The starting design is a nanobody modelled against a PIG-L family deacetylase from Bacteroidota. Its CDR2 lies along a target strand and leans on a nearby helix, while CDR1, CDR3 and some framework residues add contacts around it. The structures here are models, and every verdict on binding is a prediction drawn from them, not a measurement.

Target: MEHEGSTGFHSMFDGRSVEVVDHVRNILRSSNEVEVLVGTDSHNHSRHTVYCTAIVLRFKKNGAQVIYRRERAPKVTDLWTRLWGEVERSLNVALLLRGTGEIPVRRIDMDLNSDARFGSHKLHAAAVGYIRSHGYEPHTKPDLLIATWAANLLCNGGVRMHEAPTPLSGTGAT

Starting nanobody: DVQLVESGGGLVQPGGSLRLSCAASESLLSIDAMAWYRQGPGEQRELVAVIKGEGFSLYADSVKGRFTISRDNAKNMVYLLMSNLRPEDTAVYYCNRFRRGPWGQGTQVTVSS

A model of the two together, with the target as the first chain:
Amino acid sequence: MEHEGSTGFHSMFDGRSVEVVDHVRNILRSSNEVEVLVGTDSHNHSRHTVYCTAIVLRFKKNGAQVIYRRERAPKVTDLWTRLWGEVERSLNVALLLRGTGEIPVRRIDMDLNSDARFGSHKLHAAAVGYIRSHGYEPHTKPDLLIATWAANLLCNGGVRMHEAPTPLSGTGAT
Amino acid sequence: DVQLVESGGGLVQPGGSLRLSCAASESLLSIDAMAWYRQGPGEQRELVAVIKGEGFSLYADSVKGRFTISRDNAKNMVYLLMSNLRPEDTAVYYCNRFRRGPWGQGTQVTVSS
């Protein structure tokens, strides 16, 4: 039986669909000291907002692997609503992993700025408190935001990481 | 545009190791993510590893634990250290910027007993 909240996840490097809880659980069993981080990024297109949530499995000595879900939603023009949508999606994935999978998520990365000069300052305090109240470590700018960086690659790159660009001869390729 | 020249491929027995190099014609400091790709016989080119800056790296499941991507921005070099090679790793390997860029000639890796 497929859990509805666990669908739509793909391995970054081959693009194959994965059963997210089982997939993460298998990696944790085969590796020691794996840190699980979650983050979301979004981009507006002409008619849609695309959200991409990344689960980063960080190995102590050997880099990381990424599982992700891309979701298309009606276009969200309000910045605060879109940024909060990122926070909610990250939390929902973290809760799925903790609840269904009994997988400890350590950290949720959020592309928010604590600097009062930026408009996101008020949202920053709310998001940090919200994430912390659920037992996760919130990370925001200027810290290194590994999971939002991974989400950005997958959201901004337009889709399939498995299909590398076609080779081009010469300089000046698009 | 940055030109990239791959080298270090060759014939190796299963279980062996190789270190691939990628020399860039210009500074890599402005390029956030560099990557290695490979294309096996009759297959599509696939992403193998990505590195952000000089520290954080991501790997395809098929190579995790066996391959290590690294980057030396001062020397304008990207590397792929491959260990415990398998026949399935036989491919032409390409270095590139993650988002775009022209492809070089690649470097052939052949793993054969």

Numbering runs sequentially along each chain, not by an antibody scheme. Binder residues 57 and 59 make backbone hydrogen bonds to target Ala64, and binder Phe56 packs against target Arg58, Ala64, Ile146 and Trp149.

The first design is Ser57Ala+Leu58Met. Besides Ser57's backbone bond, these positions contribute Leu58's packing on target Met12, Phe13, Ala64, Val66 and Trp149. Computed binding goes up, and both edits are kept. The pose shifts, Ala57 retains the bond, and Met58 keeps those neighbours except Trp149. Flexible methionine may settle more easily on this hydrophobic patch, though neither edit is tested alone.

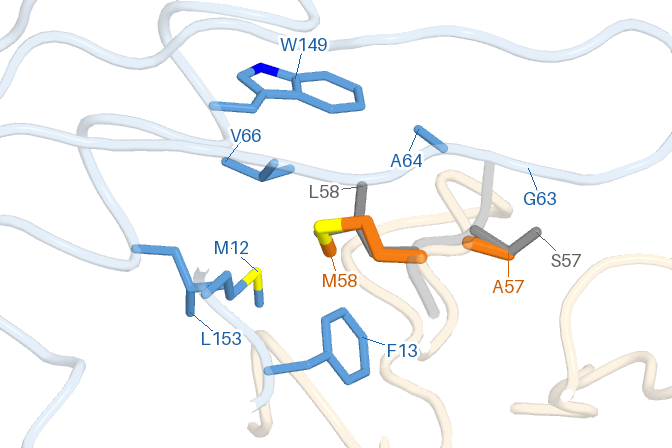
Ser57Ala+Leu58Met near target Met12, Phe13, Ala64 and Val66, with old side chains gray, new ones orange and target residues blue. Dashes in these pictures mark polar contacts in a single prediction; the text goes by what most predictions agree on, which may be fewer bonds.

Asp32Ser+Val50Met+Phe56Met+Phe98Gln follows. Asp32 grazes target Leu153, and the other three pack on largely hydrophobic surface, including target Met12, Phe13 and Trp149. Against the best design so far, it underperforms badly in silico, with no reliable pose. Losing two aromatic rings at once is a plausible cause.

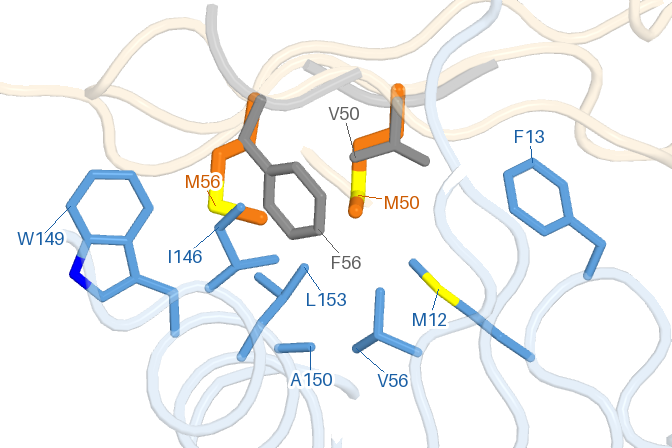
Val50Met and Phe56Met overlaid on the earlier pose, near target Phe13, Ile146 and Trp149.

Lys52Phe+Ala57Ser+Tyr59Thr+Arg99His changes both backbone-bonding positions, along with Lys52 on target Trp149 and Leu153, and Arg99 on target Met161. The set is predicted to be very harmful. The model cannot place the binder confidently, so the cause stays open.

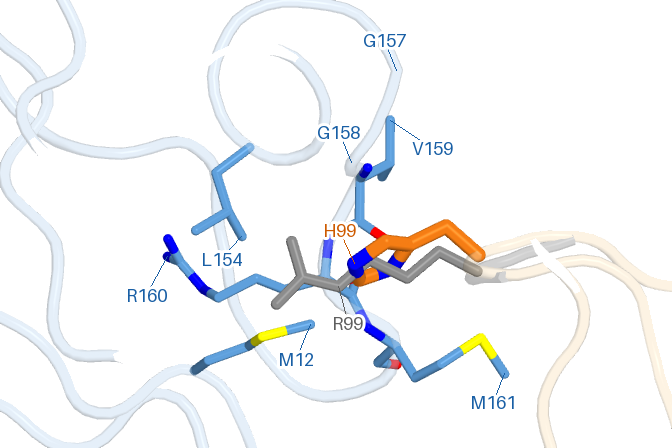
Arg99His overlaid on the earlier pose, near target Leu154 and Met161.

Ala57Gly+Arg99Leu revisits the Ala64 bond and the Met161 contact on the target. Computed binding falls sharply, and no dependable pose emerges. Glycine could loosen CDR2, or leucine could suit the target's loop poorly.

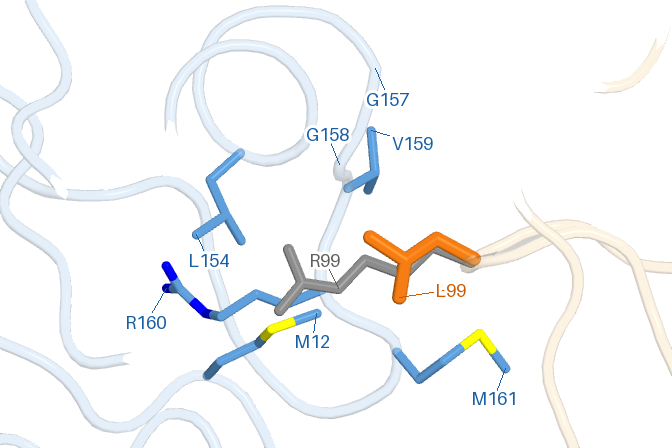
Arg99Leu overlaid on the earlier pose, near target Gly157 and Met161.

In Val50Phe+Lys52Ala+Phe56Ile+Arg99Trp, the old residues cover target Met12, Phe13, Ile146, Trp149 and Met161, among others. These edits are expected to hurt severely. The placement is uncertain, but new bulk at 50 and 99 may crowd the interface just as 56 loses its ring.

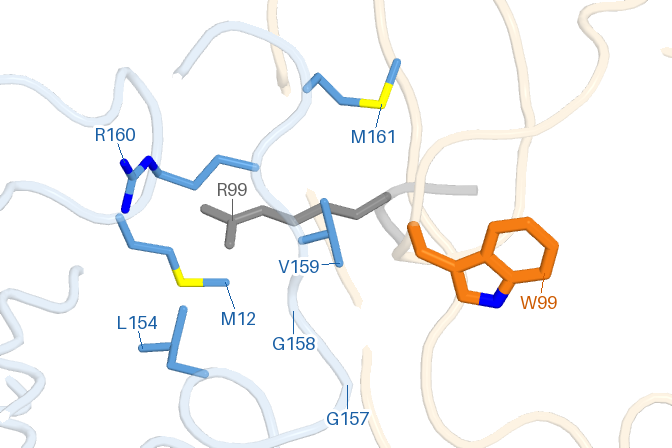
Arg99Trp overlaid on the earlier pose, near target Arg160 and Met161.

Next is Ala57Ile+Phe98Ile+Arg99Met, which alters the strand-pairing residue, Phe98 on target Met12 and Leu153, and Arg99 on target Met161. It is predicted to destabilize the complex greatly and yields no trustworthy pose. Simply offering hydrophobic side chains does not seem to be enough.

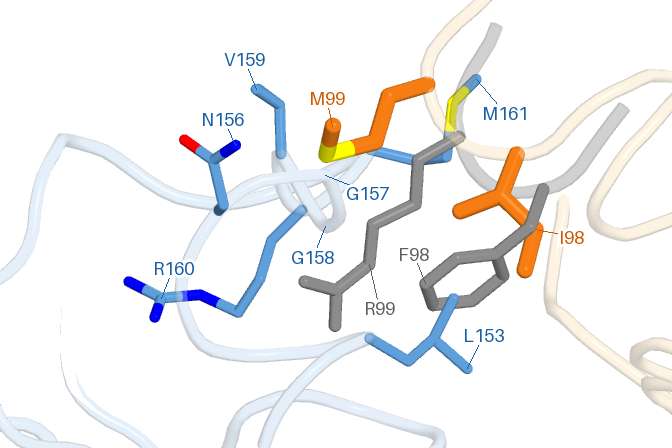
Phe98Ile and Arg99Met overlaid on the earlier pose, near target Leu153 and Met161.

Lys52Ser+Met58Ala shortens two side chains: Lys52 lies on target Trp149 and Leu153, and Met58 on target Met12, Phe13, Ala64 and Val66. This outperforms the best design so far in silico and replaces it. In a shifted pose, Ser52 still meets Trp149, Ala58 keeps Phe13 and Ala64, and binder Glu54 reaches target Leu144. Smaller residues may let CDR2 seat more comfortably, even with some packing lost.

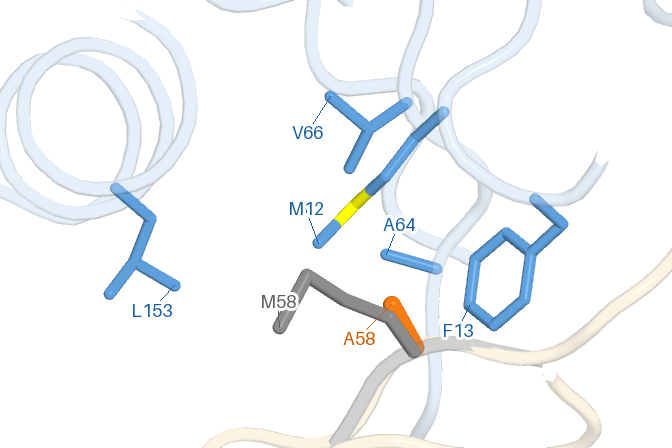
Met58Ala near target Phe13, Ala64 and Val66.

Asp32Asn+Phe56Thr+Ala57Arg+Phe98Arg replaces a residue brushing target Trp149, the strand-pairing alanine and both interface phenylalanines. Computed binding drops steeply. Thr56 holds only target Ile146, and Asn32 and Arg98 find no stable partner. Arg57 adds a backbone bond to target Asn62, but binder Tyr59 loses its bond to target Ala64. Polar side chains probably cannot replace the rings' hydrophobic cover.

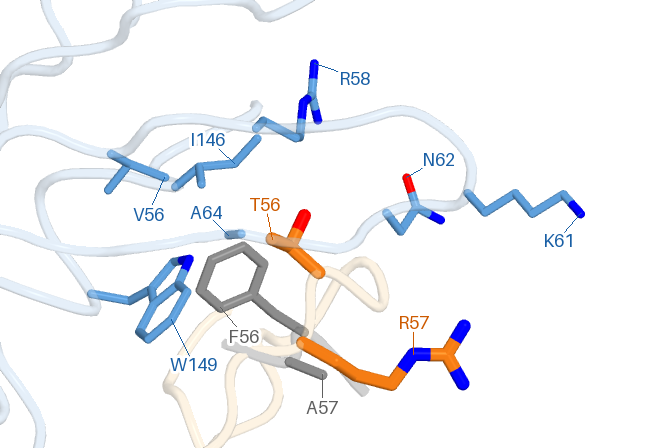
Phe56Thr and Ala57Arg near target Asn62, Ala64, Ile146 and Trp149.

With Asp32Asn+Ser52Asn+Ala57Gly+Arg99Gln, the old residues at 32 and 52 touch target Trp149, Ala57 bonds to target Ala64, and Arg99 skims target Met12, Leu154 and Gly157. The combination is expected to hurt a great deal. There is no credible pose to explain why, although Arg99 has again been replaced.

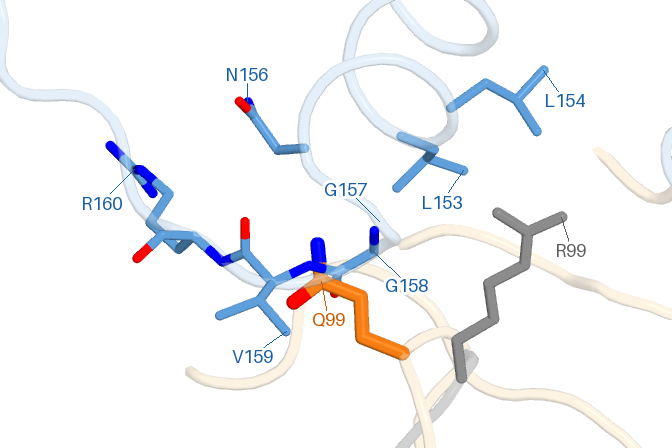
Arg99Gln overlaid on the earlier pose, near target Leu154 and Gly157.

Leu28Ile+Ser30Gly+Asp32Asn moves to CDR1, where Leu28 and Ser30 make no lasting contact and Asp32 only brushes target Trp149. It is predicted to stabilize the complex, and all three edits carry forward. The pose shifts, Asn32 hydrogen-bonds to Trp149 through both backbone and side chain, and binder Phe56 regains target Arg58. A neutral amide may suit this spot, but Asn32 also appeared in two poor designs, so its context probably matters.

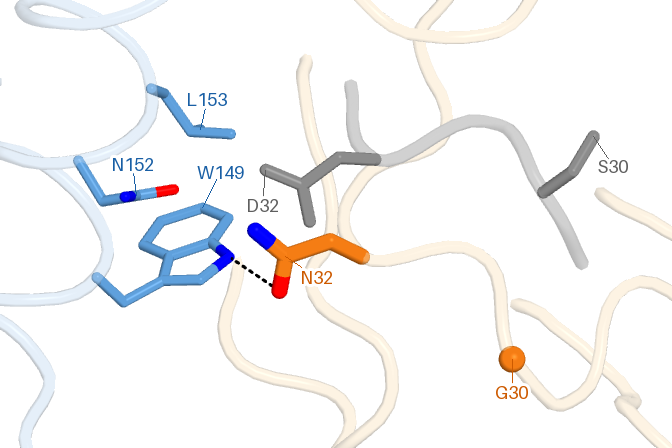
Ser30Gly and Asp32Asn near target Trp149, Asn152 and Leu153.

In Gly53Pro+Ala57Gly+Arg100Gly, only Ala57 starts with a steady contact, its bond to target Ala64. Computed binding goes down a long way. Gly57 keeps that bond and Pro53 grazes target Trp149, but the binder shifts and Asn32 loses both bonds to Trp149. An indirect effect on loop shape is possible.

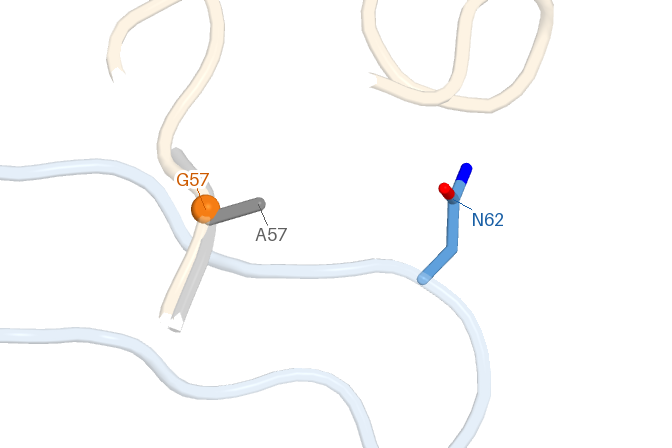
Ala57Gly near target Asn62.

Phe56Leu+Ala57Thr+Tyr59Phe+Arg99Leu changes the ring on target Ile146 and Trp149, both strand-pairing residues, and an arginine skimming target Leu153 and Leu154. It underperforms heavily in silico. The binder adopts a different pose, with Leu99 bonding to target Ala64 and Leu56 displaced to target Gly157. The CDR2 pairing is gone, which likely explains the loss.

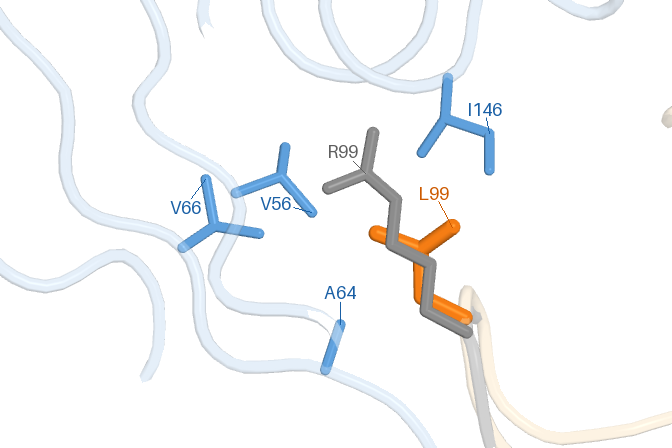
Arg99Leu with the old binder overlaid on the new pose, near target Ala64 and Ile146.

Ser52Gln+Gly55His+Phe98Trp enlarges three residues. Ser52 touches target Trp149, Gly55's backbone bonds to target Asn62, and Phe98 covers target Met12 and Leu153. The prediction is that this is very harmful. Gln52 and Trp98 gain hydrogen bonds to the target backbone, and His55 reaches target Leu144 and Trp149. However, the pose shifts, Asn32 loses its bonds, and binder Ala33 leaves Leu153. The added bulk may push CDR1 away.

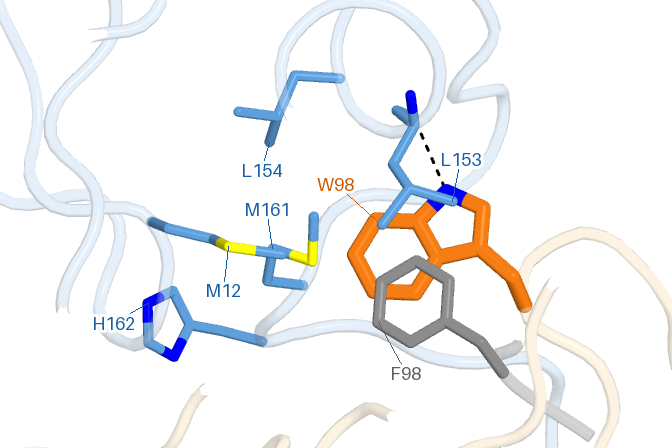
Phe98Trp near target Met12, Leu153 and Met161.

Leu29Ser+Met34Leu+Gly53Pro+Ala57Gly edits three residues without steady target contacts, plus Ala57 with its bond to target Ala64. It is expected to help and becomes the best design so far. Ser29 grazes target Arg160, Pro53 grazes target Trp149, and Gly57 keeps the strand bond, while Asn32 loses its side-chain bond to Trp149. These contacts do not explain the gain. Since Pro53 and Gly57 also accompanied Arg100Gly, the contrast suggests that losing Arg100 was costly, that the CDR1 edits compensate, or both.

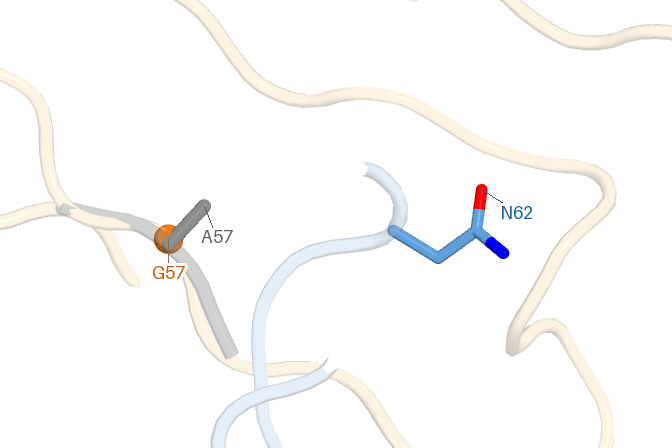
Ala57Gly beside target Asn62.

Ile31Ala+Phe56Leu pairs a residue lacking steady contact with the ring resting on target Val56, Arg58, Ala64, Ile146 and Trp149. Computed binding goes down. Leu56 retains only Ala64 and Ile146, so it probably cannot span the site as phenylalanine does, though Ala31 may also contribute.

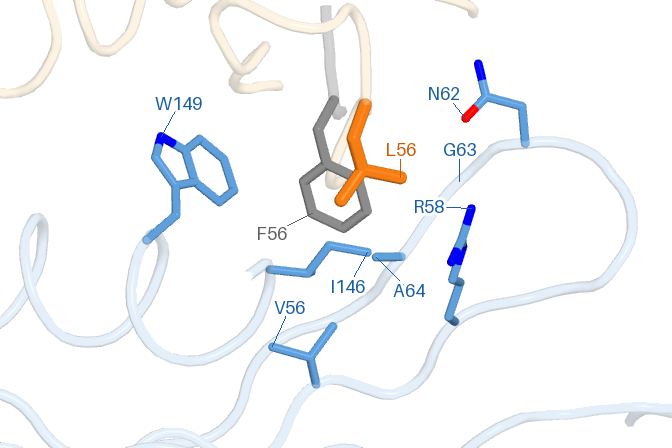
Phe56Leu near target Val56, Arg58, Ile146 and Trp149.

The overall best is the design that introduced Leu29Ser+Met34Leu+Gly53Pro+Ala57Gly. It also carries Leu28Ile, Ser30Gly, Asp32Asn, Lys52Ser and Leu58Ala, and it far outperforms the start in silico, with a confidently modelled interface.

Final sequence: DVQLVESGGGLVQPGGSLRLSCAASESISGINALAWYRQGPGEQRELVAVISPEGFGAYADSVKGRFTISRDNAKNMVYLLMSNLRPEDTAVYYCNRFRRGPWGQGTQVTVSS

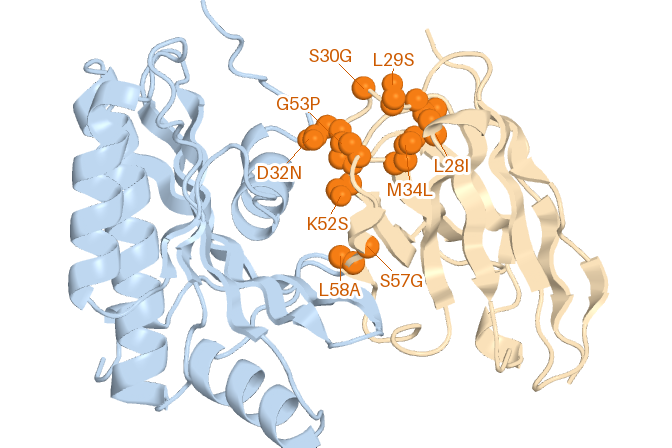
The final complex, with the target pale blue, the binder pale orange and side chains that differ from the start as orange spheres.

For this target, the predictions favor a CDR2 whose backbone pairs with target Ala64 through Gly57 and Tyr59, with binder Asp61 and Lys64 meeting target Gln65 alongside. They favor phenylalanine at 56 to bridge the target's strands and its Ile146 and Trp149, and phenylalanine at 98 over target Met12 and Leu153. Binder Leu47 and Val50 supply hydrophobic cover for target Phe13.

Around these anchors, small residues fare best: serine at 52, glycine at 57 and alanine at 58. In CDR1, the favored arrangement has Asn32 hydrogen-bonding to target Trp149 and Asn152, and the Gly30 backbone bonding to target Arg160.

The predictions argue against bulk at 52, 55 or 57 and against replacing Phe56, Tyr59, Phe98 or Arg99, the last despite its light contacts. Every design making such a change did worse, although each carried other edits too, so these are patterns rather than isolated effects.